# Nanobody substitutions against 50S ribosomal protein L7ae

The target is 50S ribosomal protein L7ae from a Bacillota bacterium.

Target sequence: MKALSLLGFAQASGNLISGYNSCLAALRRRRIELVVLACDASAGTKATFEKAAKGVPVIYMGTKEQLGAAIGKPARAVLCVKDAGMAQAIMKAVNTRKTEAEGNDGRVE

Starting nanobody: QVQLQESGGGLVQAGGSLRLSCAASGSISSIKIYTWYRQAPGKQREWVATMIGDDELFYASSVEGRFTLSRDNAKNTVYLQMNSLKPEDTAVYYCNLYQDGSNYWGQGTQVTVSS

All structures and changes in binding described here are computed predictions, not measurements.

## Phe58→Trp

Phe58→Trp, in the binder's CDR2, is predicted to bind far worse than the baseline (the best design so far, here the starting nanobody). Phe58 rests against target Lys2 and Leu6, whereas the tryptophan variant has no reliably modelled binding position. The larger ring may not fit against this helix.

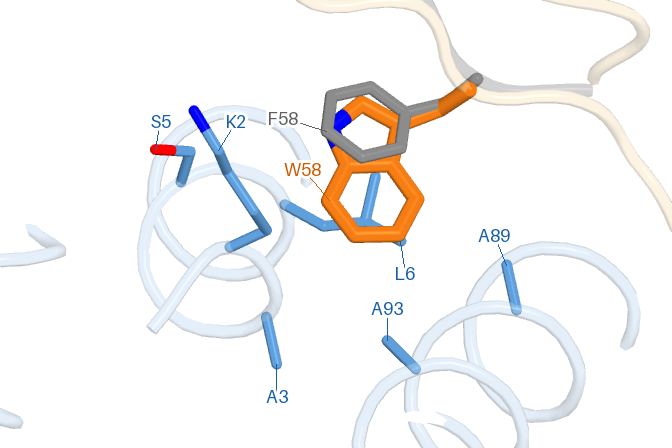
Phe58→Trp near target Lys2, Ser5, Leu6 and Ala89, with the old side chain gray, the new one orange and target residues blue. In every panel, a dashed line is a polar contact in that particular model; a bond that most other predictions lack is treated as absent in the text.

## Phe58→Asn

Computed against the baseline, Phe58→Asn is negative for binding. The model cannot place this variant with confidence. A small polar amide is probably a poor replacement for a ring that covers target Leu6 and Lys2, both of which offer hydrocarbon surface.

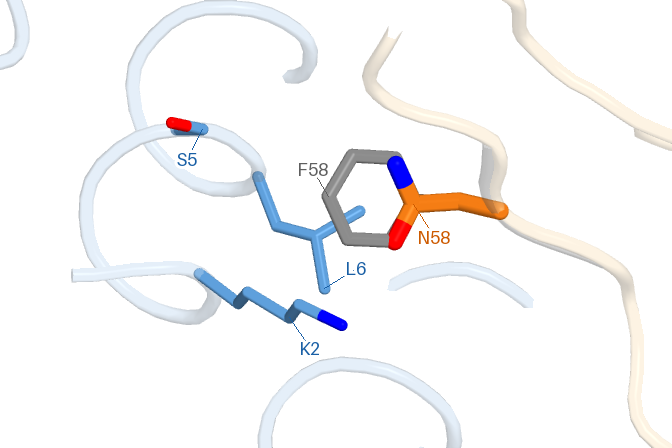
Phe58→Asn overlaid on the baseline pose, with target Lys2, Ser5 and Leu6.

## Glu56→Arg

Introducing Glu56→Arg into CDR2 sharply decreases predicted affinity. Glu56 hydrogen-bonds to target Ser5, and with arginine no dependable complex emerges. The longer, positive side chain may lose that bond and be repelled by nearby target Lys2.

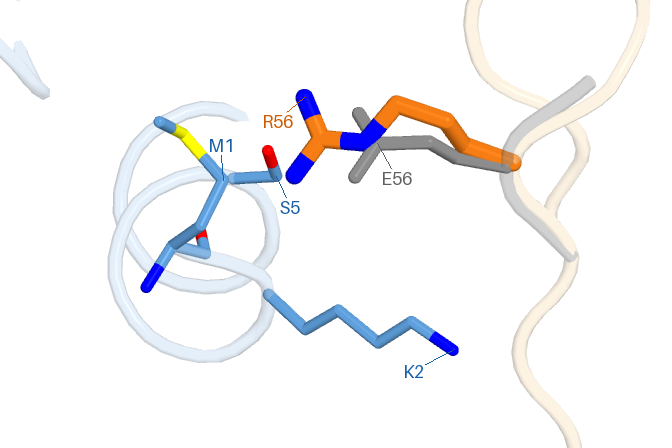
Glu56→Arg overlaid on the baseline pose, with target Met1, Lys2 and Ser5.

## Tyr98→Glu

The Tyr98→Glu variant shows greatly reduced predicted binding. In the baseline, this CDR3 tyrosine lies against target Ala12; the variant's placement is uncertain. An alanine methyl group offers nothing to compensate a carboxylate for losing water, which may explain the result.

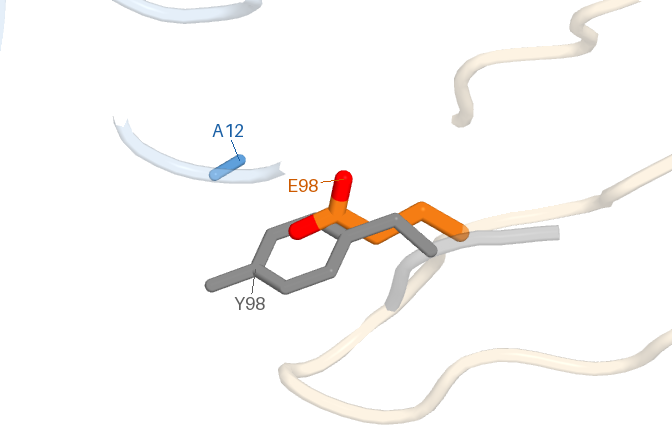
Tyr98→Glu beside target Ala12.

## Tyr34→Asp, Ser102→Gly and Asn103→Ser

Together, Tyr34→Asp in CDR1 and Ser102→Gly and Asn103→Ser in CDR3 are predicted to bind better than the baseline. Asn103 only grazes target Ala12, and Ser103 makes no lasting contact. Positions 34 and 102 have no consistent partner on the target before or after. The contacts do not explain the gain, and no single substitution can be credited. All three enter the baseline.

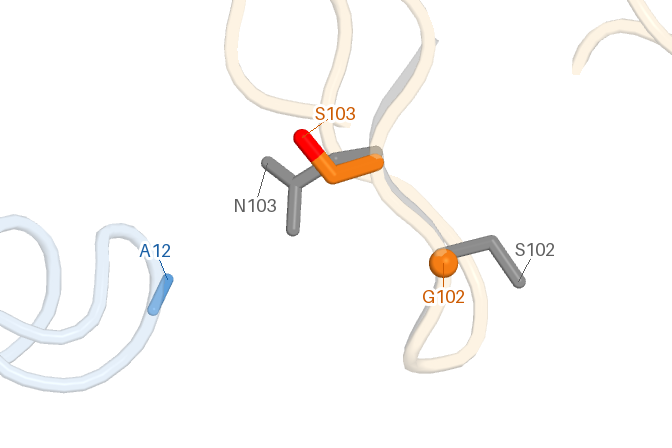
Asn103→Ser and Ser102→Gly, shown with target Ala12.

## Thr50→Arg, Phe58→Tyr and Tyr98→Lys

The computed effect of combining Thr50→Arg, Phe58→Tyr and Tyr98→Lys is strongly negative for binding. In the baseline, CDR2 residue Thr50 touches target Phe9, Phe58 meets target Lys2 and Leu6, and Tyr98 meets target Ala12. The variant has no trustworthy bound arrangement. Long, charged side chains plausibly suit this largely nonpolar surface poorly, but the individual effects cannot be separated.

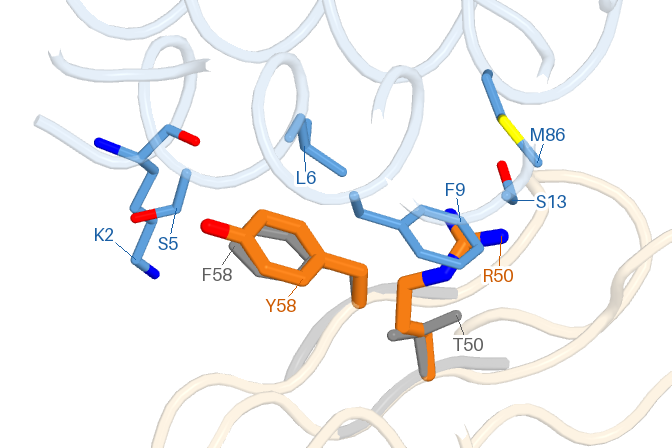
Thr50→Arg and Phe58→Tyr overlaid on the baseline pose, near target Lys2, Leu6, Phe9 and Met86.

## Thr50→Ser, Glu56→Phe and Phe58→Gln

Introducing Thr50→Ser, Glu56→Phe and Phe58→Gln into CDR2 greatly lowers predicted affinity. The new contacts cannot be assigned reliably. Chemically, the set removes a methyl group beside target Phe9, the hydrogen-bond partner of target Ser5 and the ring against target Leu6. Any of these losses could contribute.

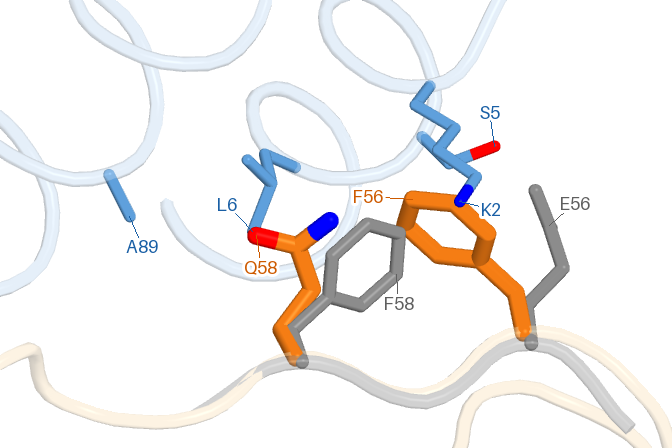
Phe58→Gln and Glu56→Phe overlaid on the baseline pose, with target Lys2, Ser5, Leu6 and Ala89.

## Thr35→Leu

The Thr35→Leu variant shows much weaker predicted binding. Thr35, in CDR1, sits against target Phe9, and with leucine the model finds no convincing way to seat the binder. Leucine reaches farther than threonine, so the space beside the target's ring may be too tight for it.

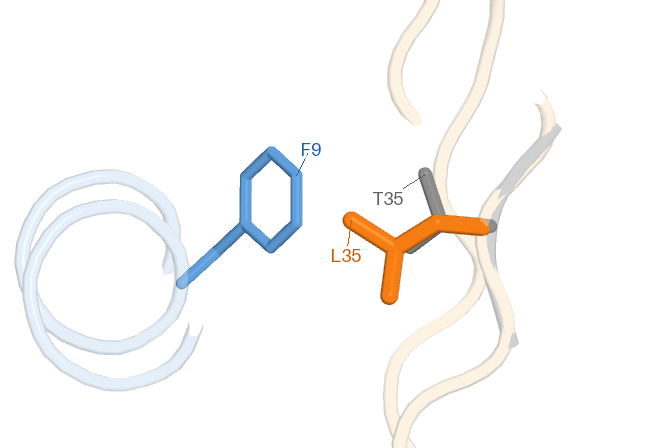
Thr35→Leu overlaid on the baseline pose, beside target Phe9.

## Ile52→Ser

Relative to the baseline, Ile52→Ser is predicted to be far worse. This CDR2 isoleucine leans on target Ser5, while the variant's binding geometry is unresolved. Although the target residue is polar, the contact seems to depend on isoleucine's bulk and shape, which a small hydroxyl side chain cannot supply.

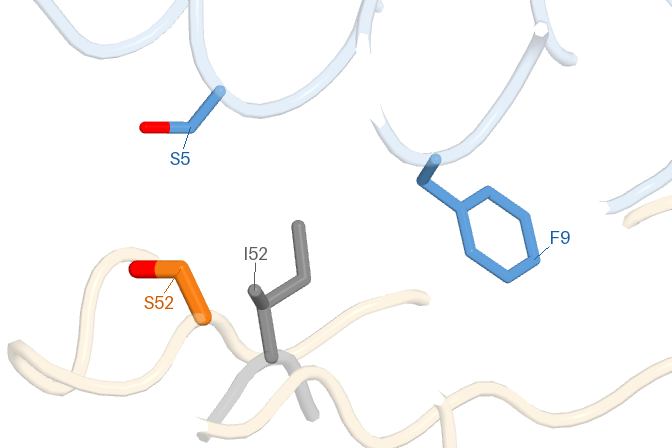
Ile52→Ser with target Ser5 and Phe9.

## Thr35→Val

Computed against the baseline, Thr35→Val is positive for binding. Valine keeps the contact with target Phe9, and binder Tyr98 now also reaches target Ser13. Valine has nearly the shape of threonine, with a methyl in place of the hydroxyl. It probably gives the target's ring a more hydrophobic neighbor without leucine's extra length. Val35 is carried forward.

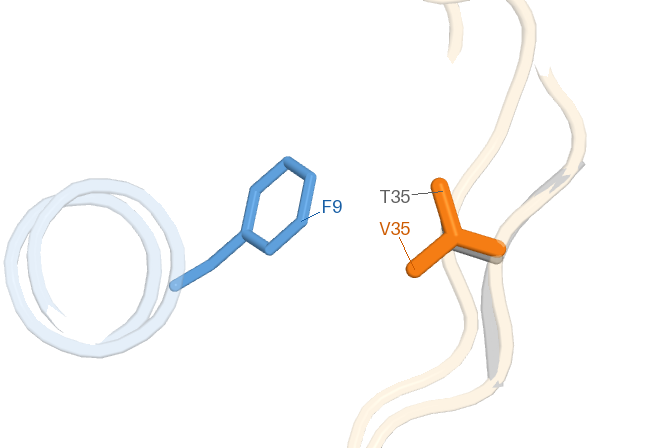
Thr35→Val beside target Phe9.

## Ile33→Tyr

Introducing Ile33→Tyr into CDR1 increases predicted affinity. Ile33 touches only target Phe9. Tyrosine keeps that contact, extends to target Ala12 and hydrogen-bonds to the backbone of target Gly8 and Phe9. Glycine and alanine leave a helix face fairly open, which likely lets a flat ring lie close and reach the main chain. Tyr33 joins the baseline.

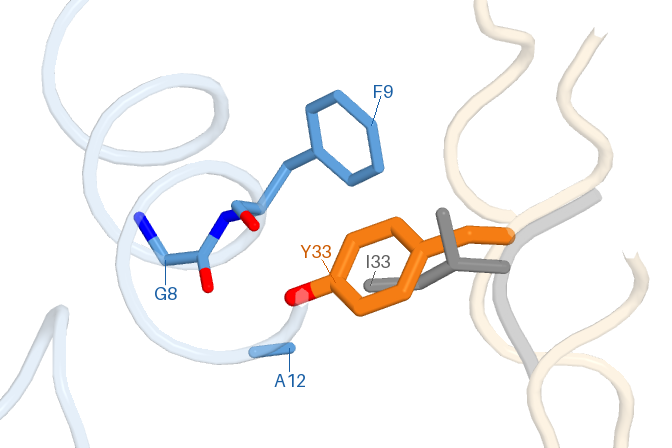
Ile33→Tyr with target Gly8, Phe9 and Ala12.

## Tyr33→Gln, Phe58→Trp and Tyr98→Gln

The variant carrying Tyr33→Gln, Phe58→Trp and Tyr98→Gln shows greatly reduced predicted binding. It gives up the tyrosines that cover target Phe9, Ala12 and Ser13, enlarges the ring beside target Leu6, and cannot be placed reliably. Trp58 is already unfavorable alone in the starting design, so the cost of the glutamines is unclear.

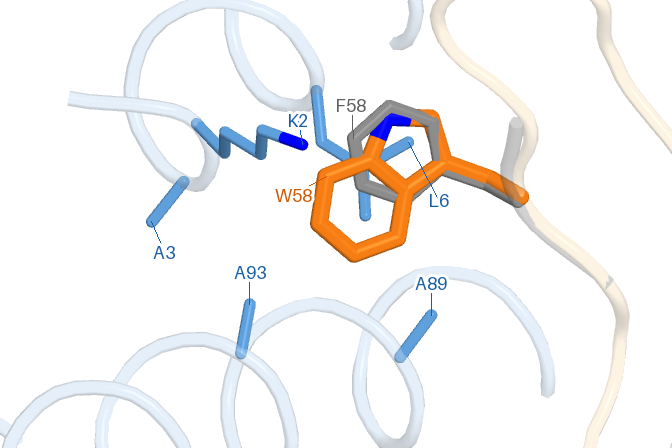
Phe58→Trp near target Lys2, Leu6, Ala89 and Ala93.

## Tyr33→Lys

Tyr33→Lys is predicted to bind far worse than the baseline. Tyrosine supplies both packing and backbone hydrogen bonds along the target's Gly8 to Ala12 stretch, whereas lysine yields no well-defined complex. Lysine can donate hydrogen bonds, but a flexible, charged chain probably cannot stand in for the ring.

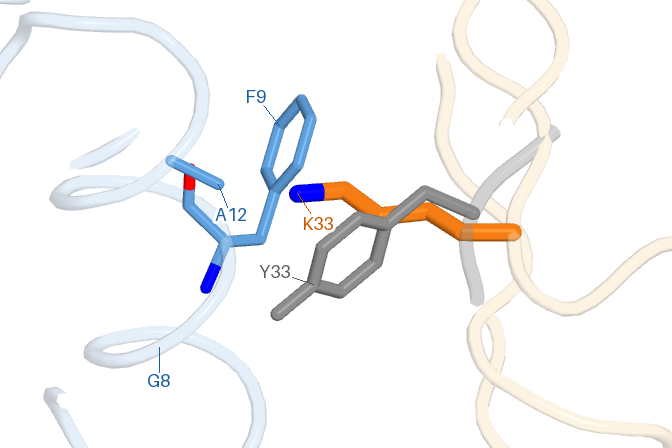
Tyr33→Lys overlaid on the baseline pose, with target Gly8, Phe9 and Ala12.

## Lys32→Arg, Tyr59→Phe and Tyr98→Ile

The computed outcome of Lys32→Arg, Tyr59→Phe and Tyr98→Ile together is positive for binding, and all three enter the baseline. Position 32, in CDR1, makes no stable target contact with either side chain. In CDR2, Tyr59 just brushes target Ala89, and Phe59 has no persistent contact. Ile98 covers target Ala12 and Ser13 as the tyrosine does.

Elsewhere, binder Phe58 gains contact with target Ser5. Binder Tyr33 loses its hydrogen bond to the backbone of target Phe9 but still lies against that residue and Ala12. A subtly better fit along the helix is possible, though the gain cannot be traced to one substitution.

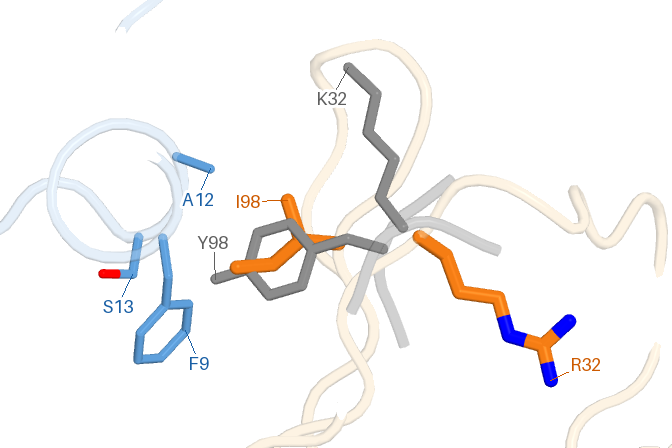
Tyr98→Ile and Lys32→Arg, shown with target Phe9, Ala12 and Ser13.

## Phe58→Glu

Introducing Phe58→Glu into the binder decreases predicted affinity. Phenylalanine spans target Lys2, Ser5 and Leu6, while glutamate retains only Leu6. No salt bridge to target Lys2 appears, so the charge seems to offer little in return for the lost packing.

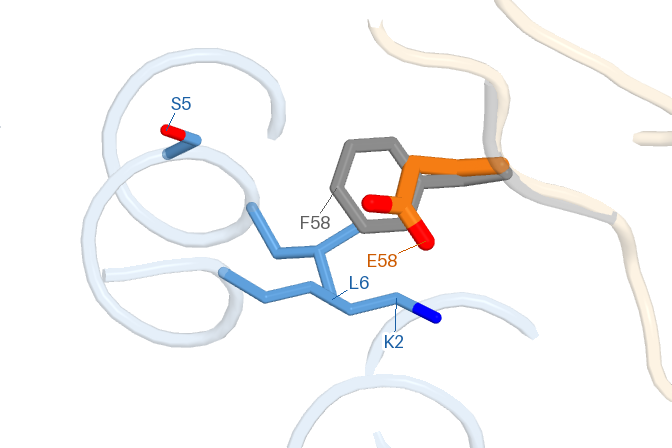
Phe58→Glu with target Lys2, Ser5 and Leu6.

## Tyr33→Phe, Val35→Thr and Ile98→Tyr

The variant combining Tyr33→Phe, Val35→Thr and Ile98→Tyr shows reduced predicted binding. Phe33 still meets target Phe9 and Ala12, and Thr35 still meets target Phe9. Tyr98 keeps target Ala12 but not Ser13, and binder Phe58 loses target Ser5. Undoing the favorable Val35 substitution could account for the decline, so this does not show whether the Tyr33 hydroxyl matters.

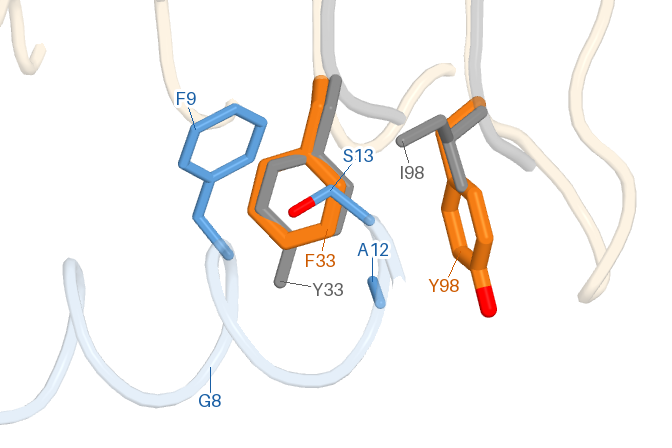
Tyr33→Phe and Ile98→Tyr with target Gly8, Phe9, Ala12 and Ser13.

## Ile98→Arg

Compared with the baseline, Ile98→Arg is predicted to be worse. Arginine stays against target Ser13 but trades isoleucine's packing on target Ala12 for a hydrogen bond to that residue's backbone. The new bond apparently does not repay the lost nonpolar contact and the cost of bringing a charge into the interface.

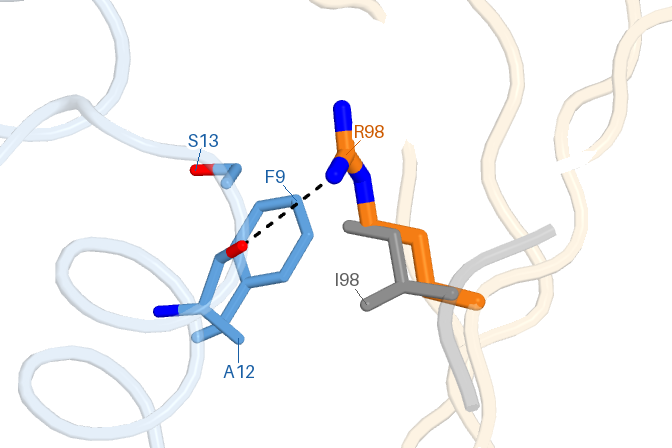
Ile98→Arg with target Phe9, Ala12 and Ser13.

## Tyr33→Asn

Computed against the baseline, Tyr33→Asn is strongly negative for binding. Asparagine still touches target Phe9 but no longer reaches Ala12. It is probably too short and polar to cover the patch under the tyrosine ring.

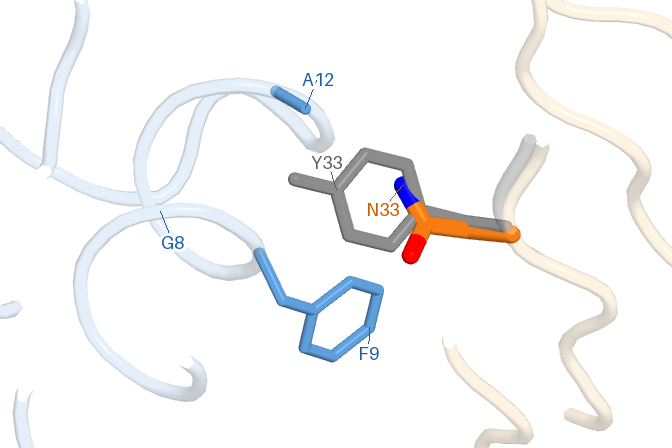
Tyr33→Asn with target Gly8, Phe9 and Ala12.

## Tyr33→Leu

Introducing Tyr33→Leu into the binder greatly decreases predicted affinity. Like asparagine and the original isoleucine, leucine contacts target Phe9 and misses Ala12. Hydrophobicity alone therefore seems insufficient here, and the reach and flatness of the ring likely matter.

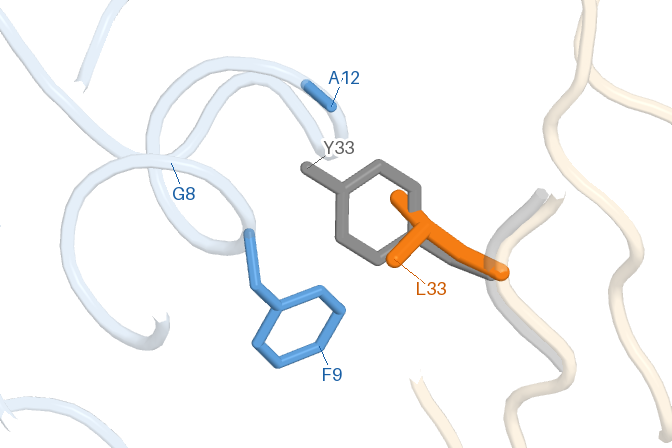
Tyr33→Leu with target Gly8, Phe9 and Ala12.

## The final design

The best design overall carries Lys32→Arg, Ile33→Tyr, Tyr34→Asp, Thr35→Val, Tyr59→Phe, Tyr98→Ile, Ser102→Gly and Asn103→Ser. It is predicted to bind far better than the starting nanobody, and its interface is modelled with confidence.

Final sequence: QVQLQESGGGLVQAGGSLRLSCAASGSISSIRYDVWYRQAPGKQREWVATMIGDDELFFASSVEGRFTLSRDNAKNTVYLQMNSLKPEDTAVYYCNLIQDGGSYWGQGTQVTVSS

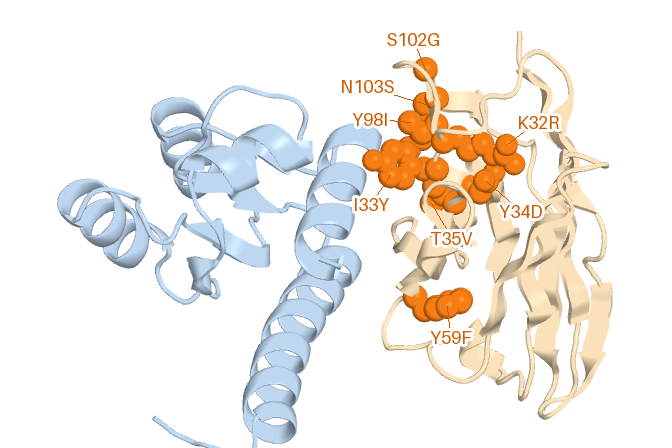
The whole final complex, with the target pale blue, the binder pale orange and side chains that differ from the start as orange spheres.

## What this target wants from a binder

The predictions favor close, mostly nonpolar coverage of the target's helical surface from Lys2 to Ser13, centered on Phe9. Binder Tyr33, Val35, Trp47 and Thr50 surround that ring. Position 33 does best with an aromatic side chain long enough to reach target Ala12, and position 35 with a small, branched hydrophobic one. Position 98 suits an uncharged packing residue over target Ala12 and Ser13, with isoleucine present in the best combination.

In CDR2, the predictions favor keeping the bulk of Ile52 and the hydrogen bond of Glu56 at target Ser5, with Phe58 across target Lys2, Ser5 and Leu6. The framework engages another helical stretch: binder Trp47 lies against target Gly85, Met86 and Ala89, Ser61 hydrogen-bonds to target Gln88, and Glu64 forms a salt bridge with target Lys92. These framework residues are never varied, and Thr50 changes only alongside other substitutions, so their preferences remain open.

The predictions disfavor leucine, asparagine or lysine at binder position 33, the longer leucine at 35, serine at 52, charge reversal at 56, tryptophan, asparagine or glutamate at 58, and charged side chains at 98, even one that adds a hydrogen bond.